# Substitutions in a minibinder against a YdhG-like protein

The target is a YdhG-like domain-containing protein.

Target sequence: MLREIDQFYLHQNDPVRSCLIALRNYILTFNDQFTETWKYKMPCYCYKGKHFCYLWIDKKTREPYVLLVEGRQIDHPDLEAGDRSRMKILRIKPNEDLPVETLNTIFEQLVRLV

Starting binder sequence: NEDKEKLELALAIVKAAERYKGKSLEGFAKIIKRAVEIAKFVPFGEALEKEIKKGGYSKKQKAILEKLAKQ

Backbone model:
């Protein structure tokens, strides 16, 4: 039986679908303390039981992004806060390889805060 | 139908692993295990063998894929 989150990924169009699934794979294999859930009709990833990030798509640009719940707690040139008071986003180019070094840097800093 | 959707998603997960360069062999195996779980009771092995022939996987990654394709 496919879950709502599985349906979310399945129903995206490439290259966005492939990118989002690659991001999901990255998150779930970063370490054993990440879990997957479905919240606010978005893929939600928890670290040690706390909401850590969401995956979503910018409606205007159609770019995937990682919405980092505690993004304001760190500084990184690729993170955008916009009007958000707590969160920051990392935009991901859907036609390129994942920015693994950037993702590692950000995730390593954020997991230390938990 | 549901079986076709499971096969499509499982294959999409395997294909997306190619975009995750630099991932450890253990991480790659975890990703592929998830795809096999989704495709349980669906004939996934043929689709996986076709993906292996397409290329882009290391020798060790191919061994993991081939082992799982036989299950």

Every structure and outcome here is a computed prediction; none was measured.

## 1. p.Arg34Lys

Does p.Arg34Lys, in the binder's second helix, undermine what the starting design does well? No, predicted binding keeps pace.

Arg34 forms a salt bridge with target Asp6 but sits near the target's similarly charged Arg3 and Arg24. Lysine rests against target Leu28 instead, so the lost attraction and relieved repulsion may cancel. The starting design remains the incumbent, the best so far.

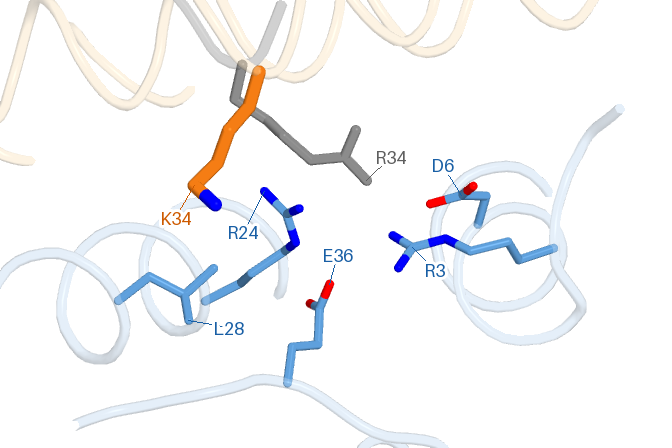
The p.Arg34Lys site, with the old side chain gray, the new one orange, and target residues including Arg3, Asp6, Arg24 and Leu28 blue. In every panel, a dashed line is a polar contact in that particular model; the text counts only contacts that most of the models share.

## 2. p.Ala16Ile

Does binding rise after p.Ala16Ile in the binder's first helix? No, it is predicted to fall.

Ala16 nestles against target Ile21 and Ala22. The isoleucine variant cannot be placed reliably, so its contacts are unknown, but a branched side chain may be too bulky here. Alanine stays.

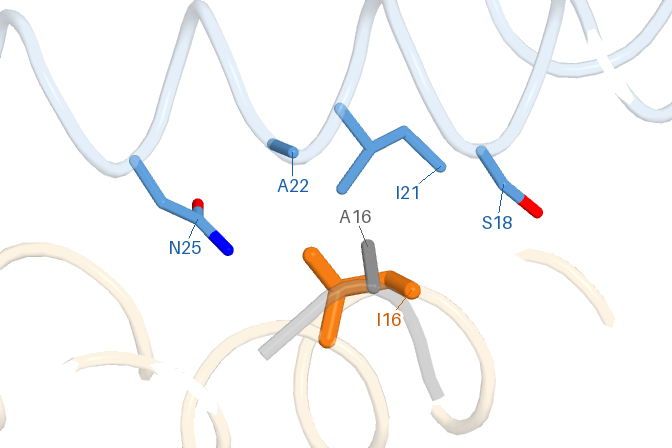
The p.Ala16Ile site with target Ser18, Ile21, Ala22 and Asn25.

## 3. p.Lys23Ser

What would you expect from p.Lys23Ser, in the loop after the binder's first helix? Expect stronger binding, probably.

Lysine hydrogen-bonds to target Thr29, which serine only grazes. Nearby, binder Tyr20 gains contact with target Leu98, while binder Lys21 loses its salt bridge to target Asp97. These mixed changes do not clearly explain the gain. This variant becomes the incumbent.

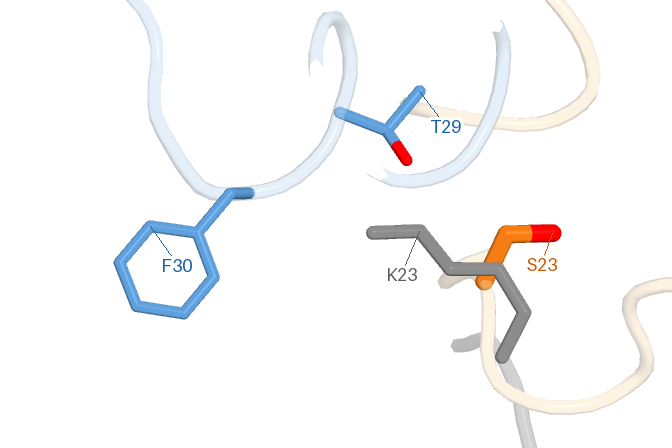
The p.Lys23Ser site with target Thr29 and Phe30.

## 4. p.Ala17Ser and p.Tyr20Ile

Do p.Ala17Ser in the first helix and p.Tyr20Ile in the loop undermine the incumbent's strengths? No, they build on them, with a large predicted gain.

Binder residue 17 only brushes target Asn25, before and after. Ile20 keeps tyrosine's contacts with target Asn25, Tyr26 and Leu98 but exchanges Val100 for Ala22, and binder Ile13 gains a backbone hydrogen bond to target Asn25. The smaller hydrophobic side chain may let the helix settle better, though neither substitution can be credited alone. Both carry forward.

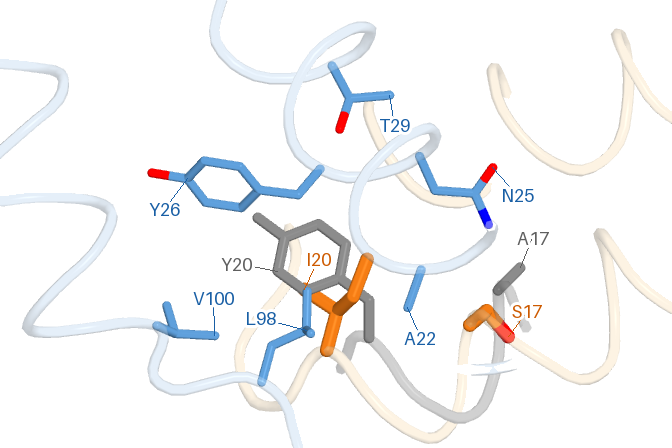
The p.Tyr20Ile and p.Ala17Ser sites with target Ala22, Asn25, Tyr26, Leu98 and Val100.

## 5. p.Arg19Asn

Does binding rise after p.Arg19Asn, at the end of the binder's first helix? No, predicted binding falls sharply.

Arg19 lies along target Ser18, Cys19 and Ala22, hydrogen-bonding to Ser18 and the backbones of target Pro15, Pro94, Glu96 and Leu98. Asparagine, probably too short to span this site, holds no lasting contact. Binder Glu2 and Lys21 also lose contacts. Arginine stays.

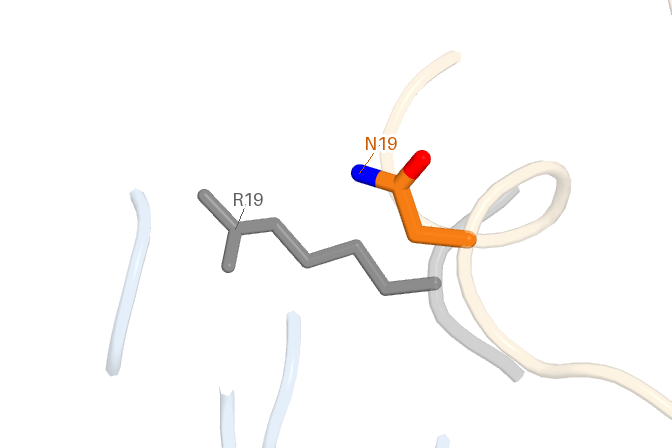
The p.Arg19Asn site, with the old binder laid onto the new pose.

## 6. p.Lys21Leu

What would you expect from p.Lys21Leu in the binder's loop? Expect much weaker binding, most likely.

Lysine lies against target Asp97, whereas leucine finds no stable partner, and the bond from binder Ile13 to target Asn25 disappears. An acidic neighbor plausibly favors a positive side chain over a greasy one. Lysine stays.

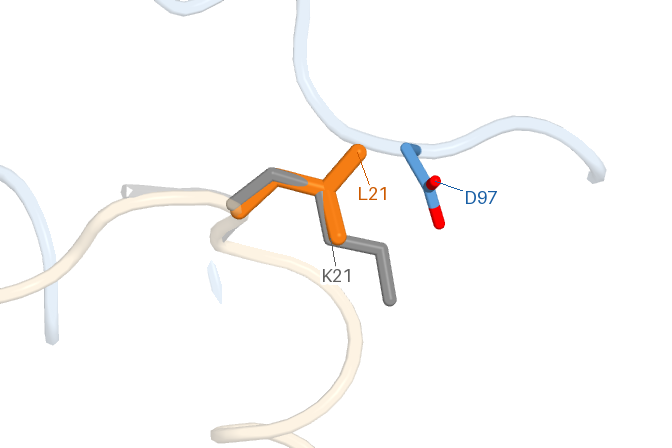
The p.Lys21Leu site with target Asp97.

## 7. p.Ser23Ile

Does p.Ser23Ile, in the same loop, undermine the incumbent? No, it builds on its predicted binding.

Neither residue consistently touches the target, so contacts do not explain the result. The progression from lysine to serine to isoleucine may reflect an effect on the binder's own loop. Ile23 joins the incumbent.

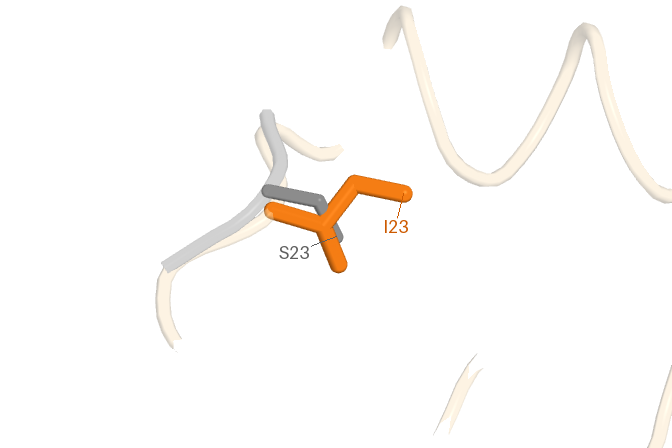
The binder's p.Ser23Ile site.

## 8. p.Glu5Leu

Does binding rise after p.Glu5Leu, early in the binder's first helix? No, it stays flat in the prediction.

Glutamate already leans on target Leu10. Leucine keeps that contact and adds target Leu2, a reasonable hydrophobic match that brings no clear benefit. Glutamate stays.

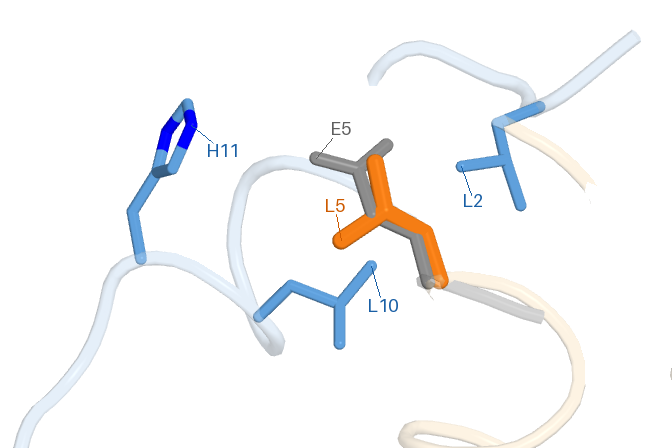
The p.Glu5Leu site with target Leu2, Leu10 and His11.

## 9. p.Gly27His

What would you expect from p.Gly27His in the binder's second helix? Expect roughly unchanged binding.

Glycine scarcely reaches target Thr29, while histidine presses against it and hydrogen-bonds to its backbone. Binder Arg34 also gains a bond to the backbone of target Leu28. These polar contacts may only repay the cost of displacing water. The incumbent stands.

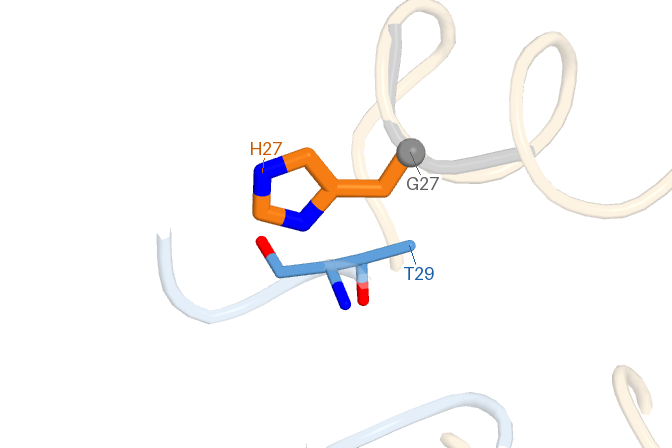
The p.Gly27His site with target Thr29.

## 10. p.Glu8Trp and p.Ile13His

Do p.Glu8Trp and p.Ile13His, both in the first helix, undermine the incumbent? No, modelled binding keeps pace.

Glu8 touches target Leu10 and forms a salt bridge with target Arg17; tryptophan sustains neither. His13 preserves isoleucine's contact with target Ile21 and adds a hydrogen bond to target Arg24. A loss at one position may offset a gain at the other. Neither substitution is kept.

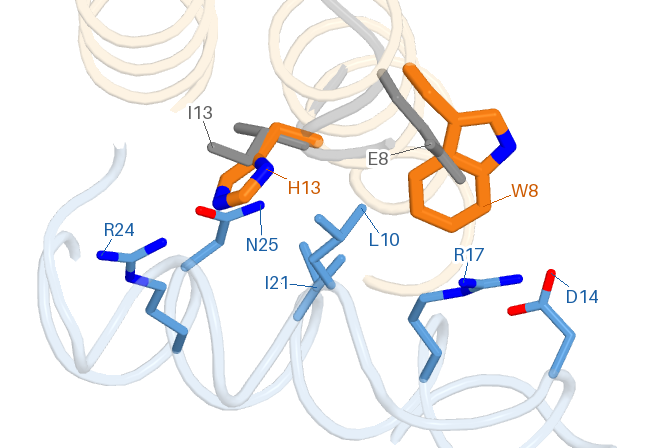
The p.Ile13His and p.Glu8Trp sites with target Leu10, Arg17, Ile21, Arg24 and Asn25.

## 11. p.Glu8Trp

Does binding rise after p.Glu8Trp alone? No, computed binding falls.

Tryptophan only skims target Leu10 and cannot replace glutamate's charge pairing with target Arg17. This suggests that the salt bridge matters and that binder His13 compensates in step 10. Glutamate stays.

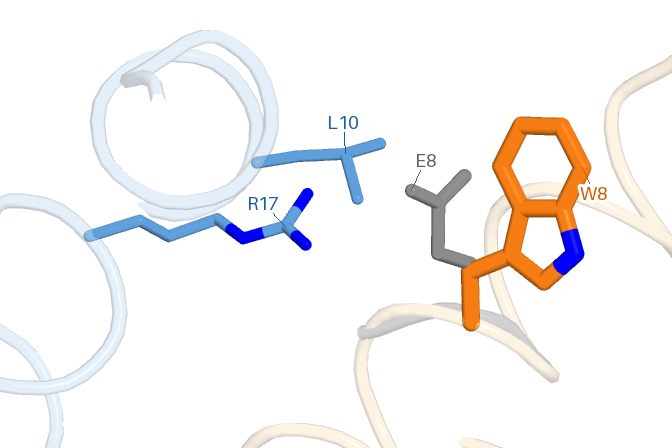
The p.Glu8Trp site with target Leu10 and Arg17.

## 12. p.Lys21Arg

What would you expect from p.Lys21Arg in the binder's loop? Expect binding to stay about the same.

Arginine retains lysine's contact with target Asp97 and forms a salt bridge to it. Alongside the leucine result, this suggests that positive charge matters more than which residue supplies it. The incumbent keeps lysine.

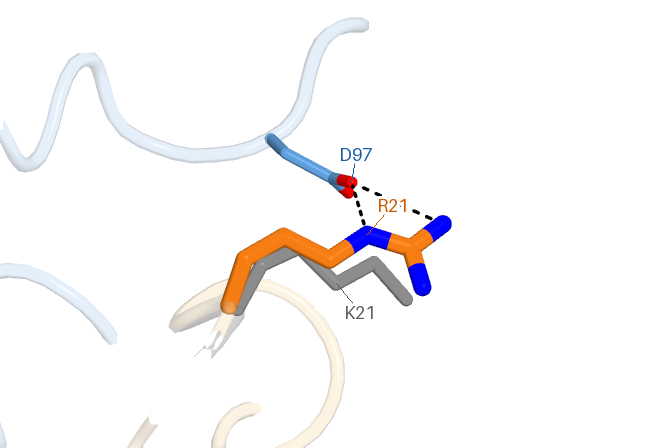
The p.Lys21Arg site with target Asp97.

## 13. p.Leu68Ala

Does p.Leu68Ala, in the fourth helix, undermine what the incumbent does well? No, it builds on it, improving predicted binding.

Neither side chain maintains contact with the target, so the cause is presumably indirect, perhaps a change in how the binder's helices fit together. Ala68 carries forward.

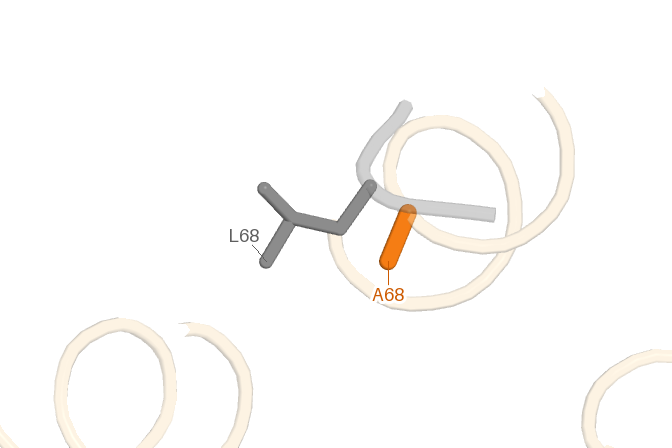
The binder's p.Leu68Ala site.

## 14. p.Ile13Tyr

Does binding rise after p.Ile13Tyr in the binder's first helix? No, it is predicted to drop.

Tyrosine keeps isoleucine's contacts with target Ile21 and Asn25, and adds packing and a hydrogen bond with target Arg24. However, binder Arg34 leaves target Leu28 and approaches the positive charge of that same Arg24. A ring larger than histidine's may disturb its neighbors enough to outweigh the new bond. Isoleucine stays.

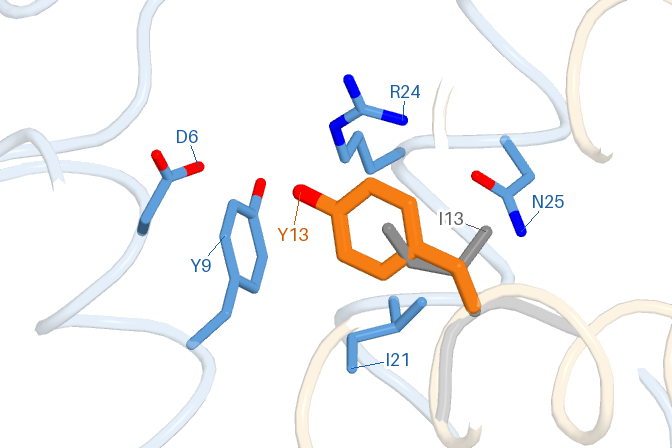
The p.Ile13Tyr site with target Ile21, Arg24 and Asn25.

## 15. p.Arg19Lys

What would you expect from p.Arg19Lys in the binder's first helix? Expect little change in binding.

Lysine loses arginine's hydrogen bonds to target Pro15 and Ser18. It still lies along target Ser18, Cys19 and Ala22 and bonds to the backbones of Pro94, Glu96 and Leu98. Length and positive charge, which asparagine lacks, seem to be what counts. The incumbent keeps arginine.

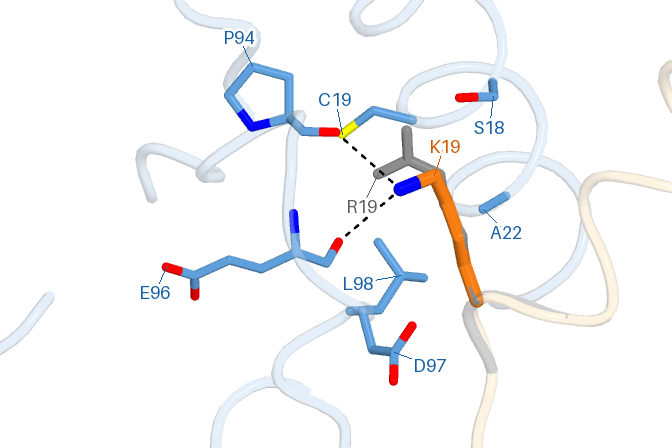
The p.Arg19Lys site with target Ser18, Cys19, Ala22, Pro94, Glu96 and Leu98.

## 16. p.Ala12Glu and p.Ile20Phe

Do p.Ala12Glu in the first helix and p.Ile20Phe in the loop undermine the incumbent? Yes, they severely undermine its predicted binding.

Ala12 lightly touches target Arg17 and Ile21, and Ile20 sits against target Asn25 and Tyr26. The variant yields no trustworthy arrangement of the complex. Both substitutions add bulk and might crowd the interface, but their effects cannot be separated. Neither is kept.

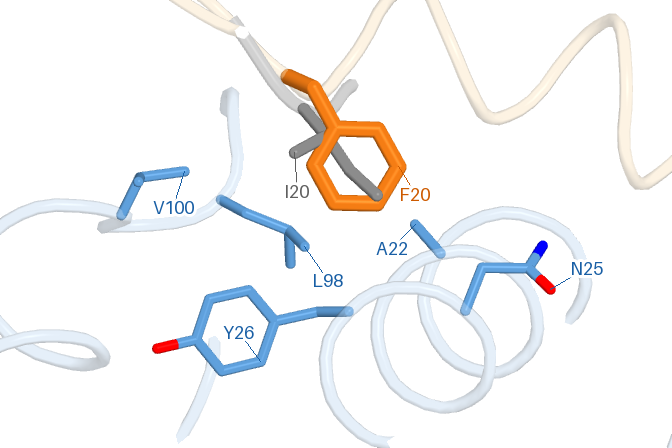
The p.Ile20Phe site with target Ala22, Asn25, Tyr26, Leu98 and Val100.

## The final design and what the target favors

The best design carries p.Ala17Ser, p.Tyr20Ile, p.Lys23Ile and p.Leu68Ala, and is predicted to bind far better than the start, with a confidently modelled interface.

Final binder sequence: NEDKEKLELALAIVKASERIKGISLEGFAKIIKRAVEIAKFVPFGEALEKEIKKGGYSKKQKAILEKAAKQ

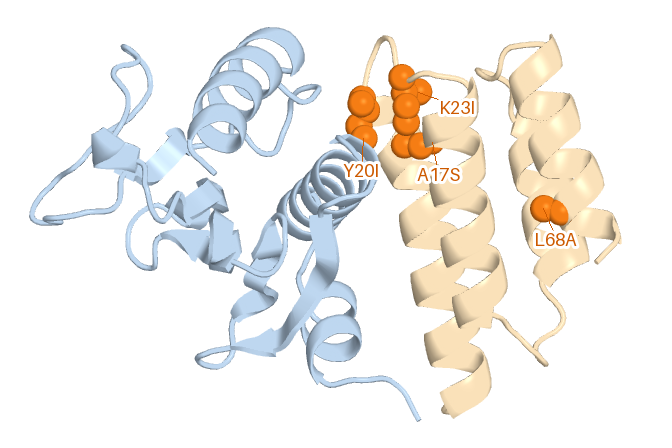
The final complex, with the target pale blue, the binder pale orange, and side chains that differ from the start as orange spheres.

The predictions favor an interface carried by the binder's first helix and following loop. Binder position 19 needs a long, positive side chain reaching the target backbone at Pro94 and Glu96. Position 21 suits lysine or arginine beside target Asp97, and position 8 suits glutamate opposite target Arg17.

Along the target helix bearing Ile21, Ala22, Asn25 and Tyr26, the predictions favor modest bulk on the binder: Ile13, Ala16, and Ile20 together with Ser17. Binder Ile23 and Ala68 appear to help indirectly, while extra contacts at positions 5 and 27 bring no clear gain.

The binder changes they disfavor are asparagine at 19, leucine at 21, isoleucine at 16, tyrosine at 13, tryptophan at 8 on its own, and Glu12 combined with Phe20.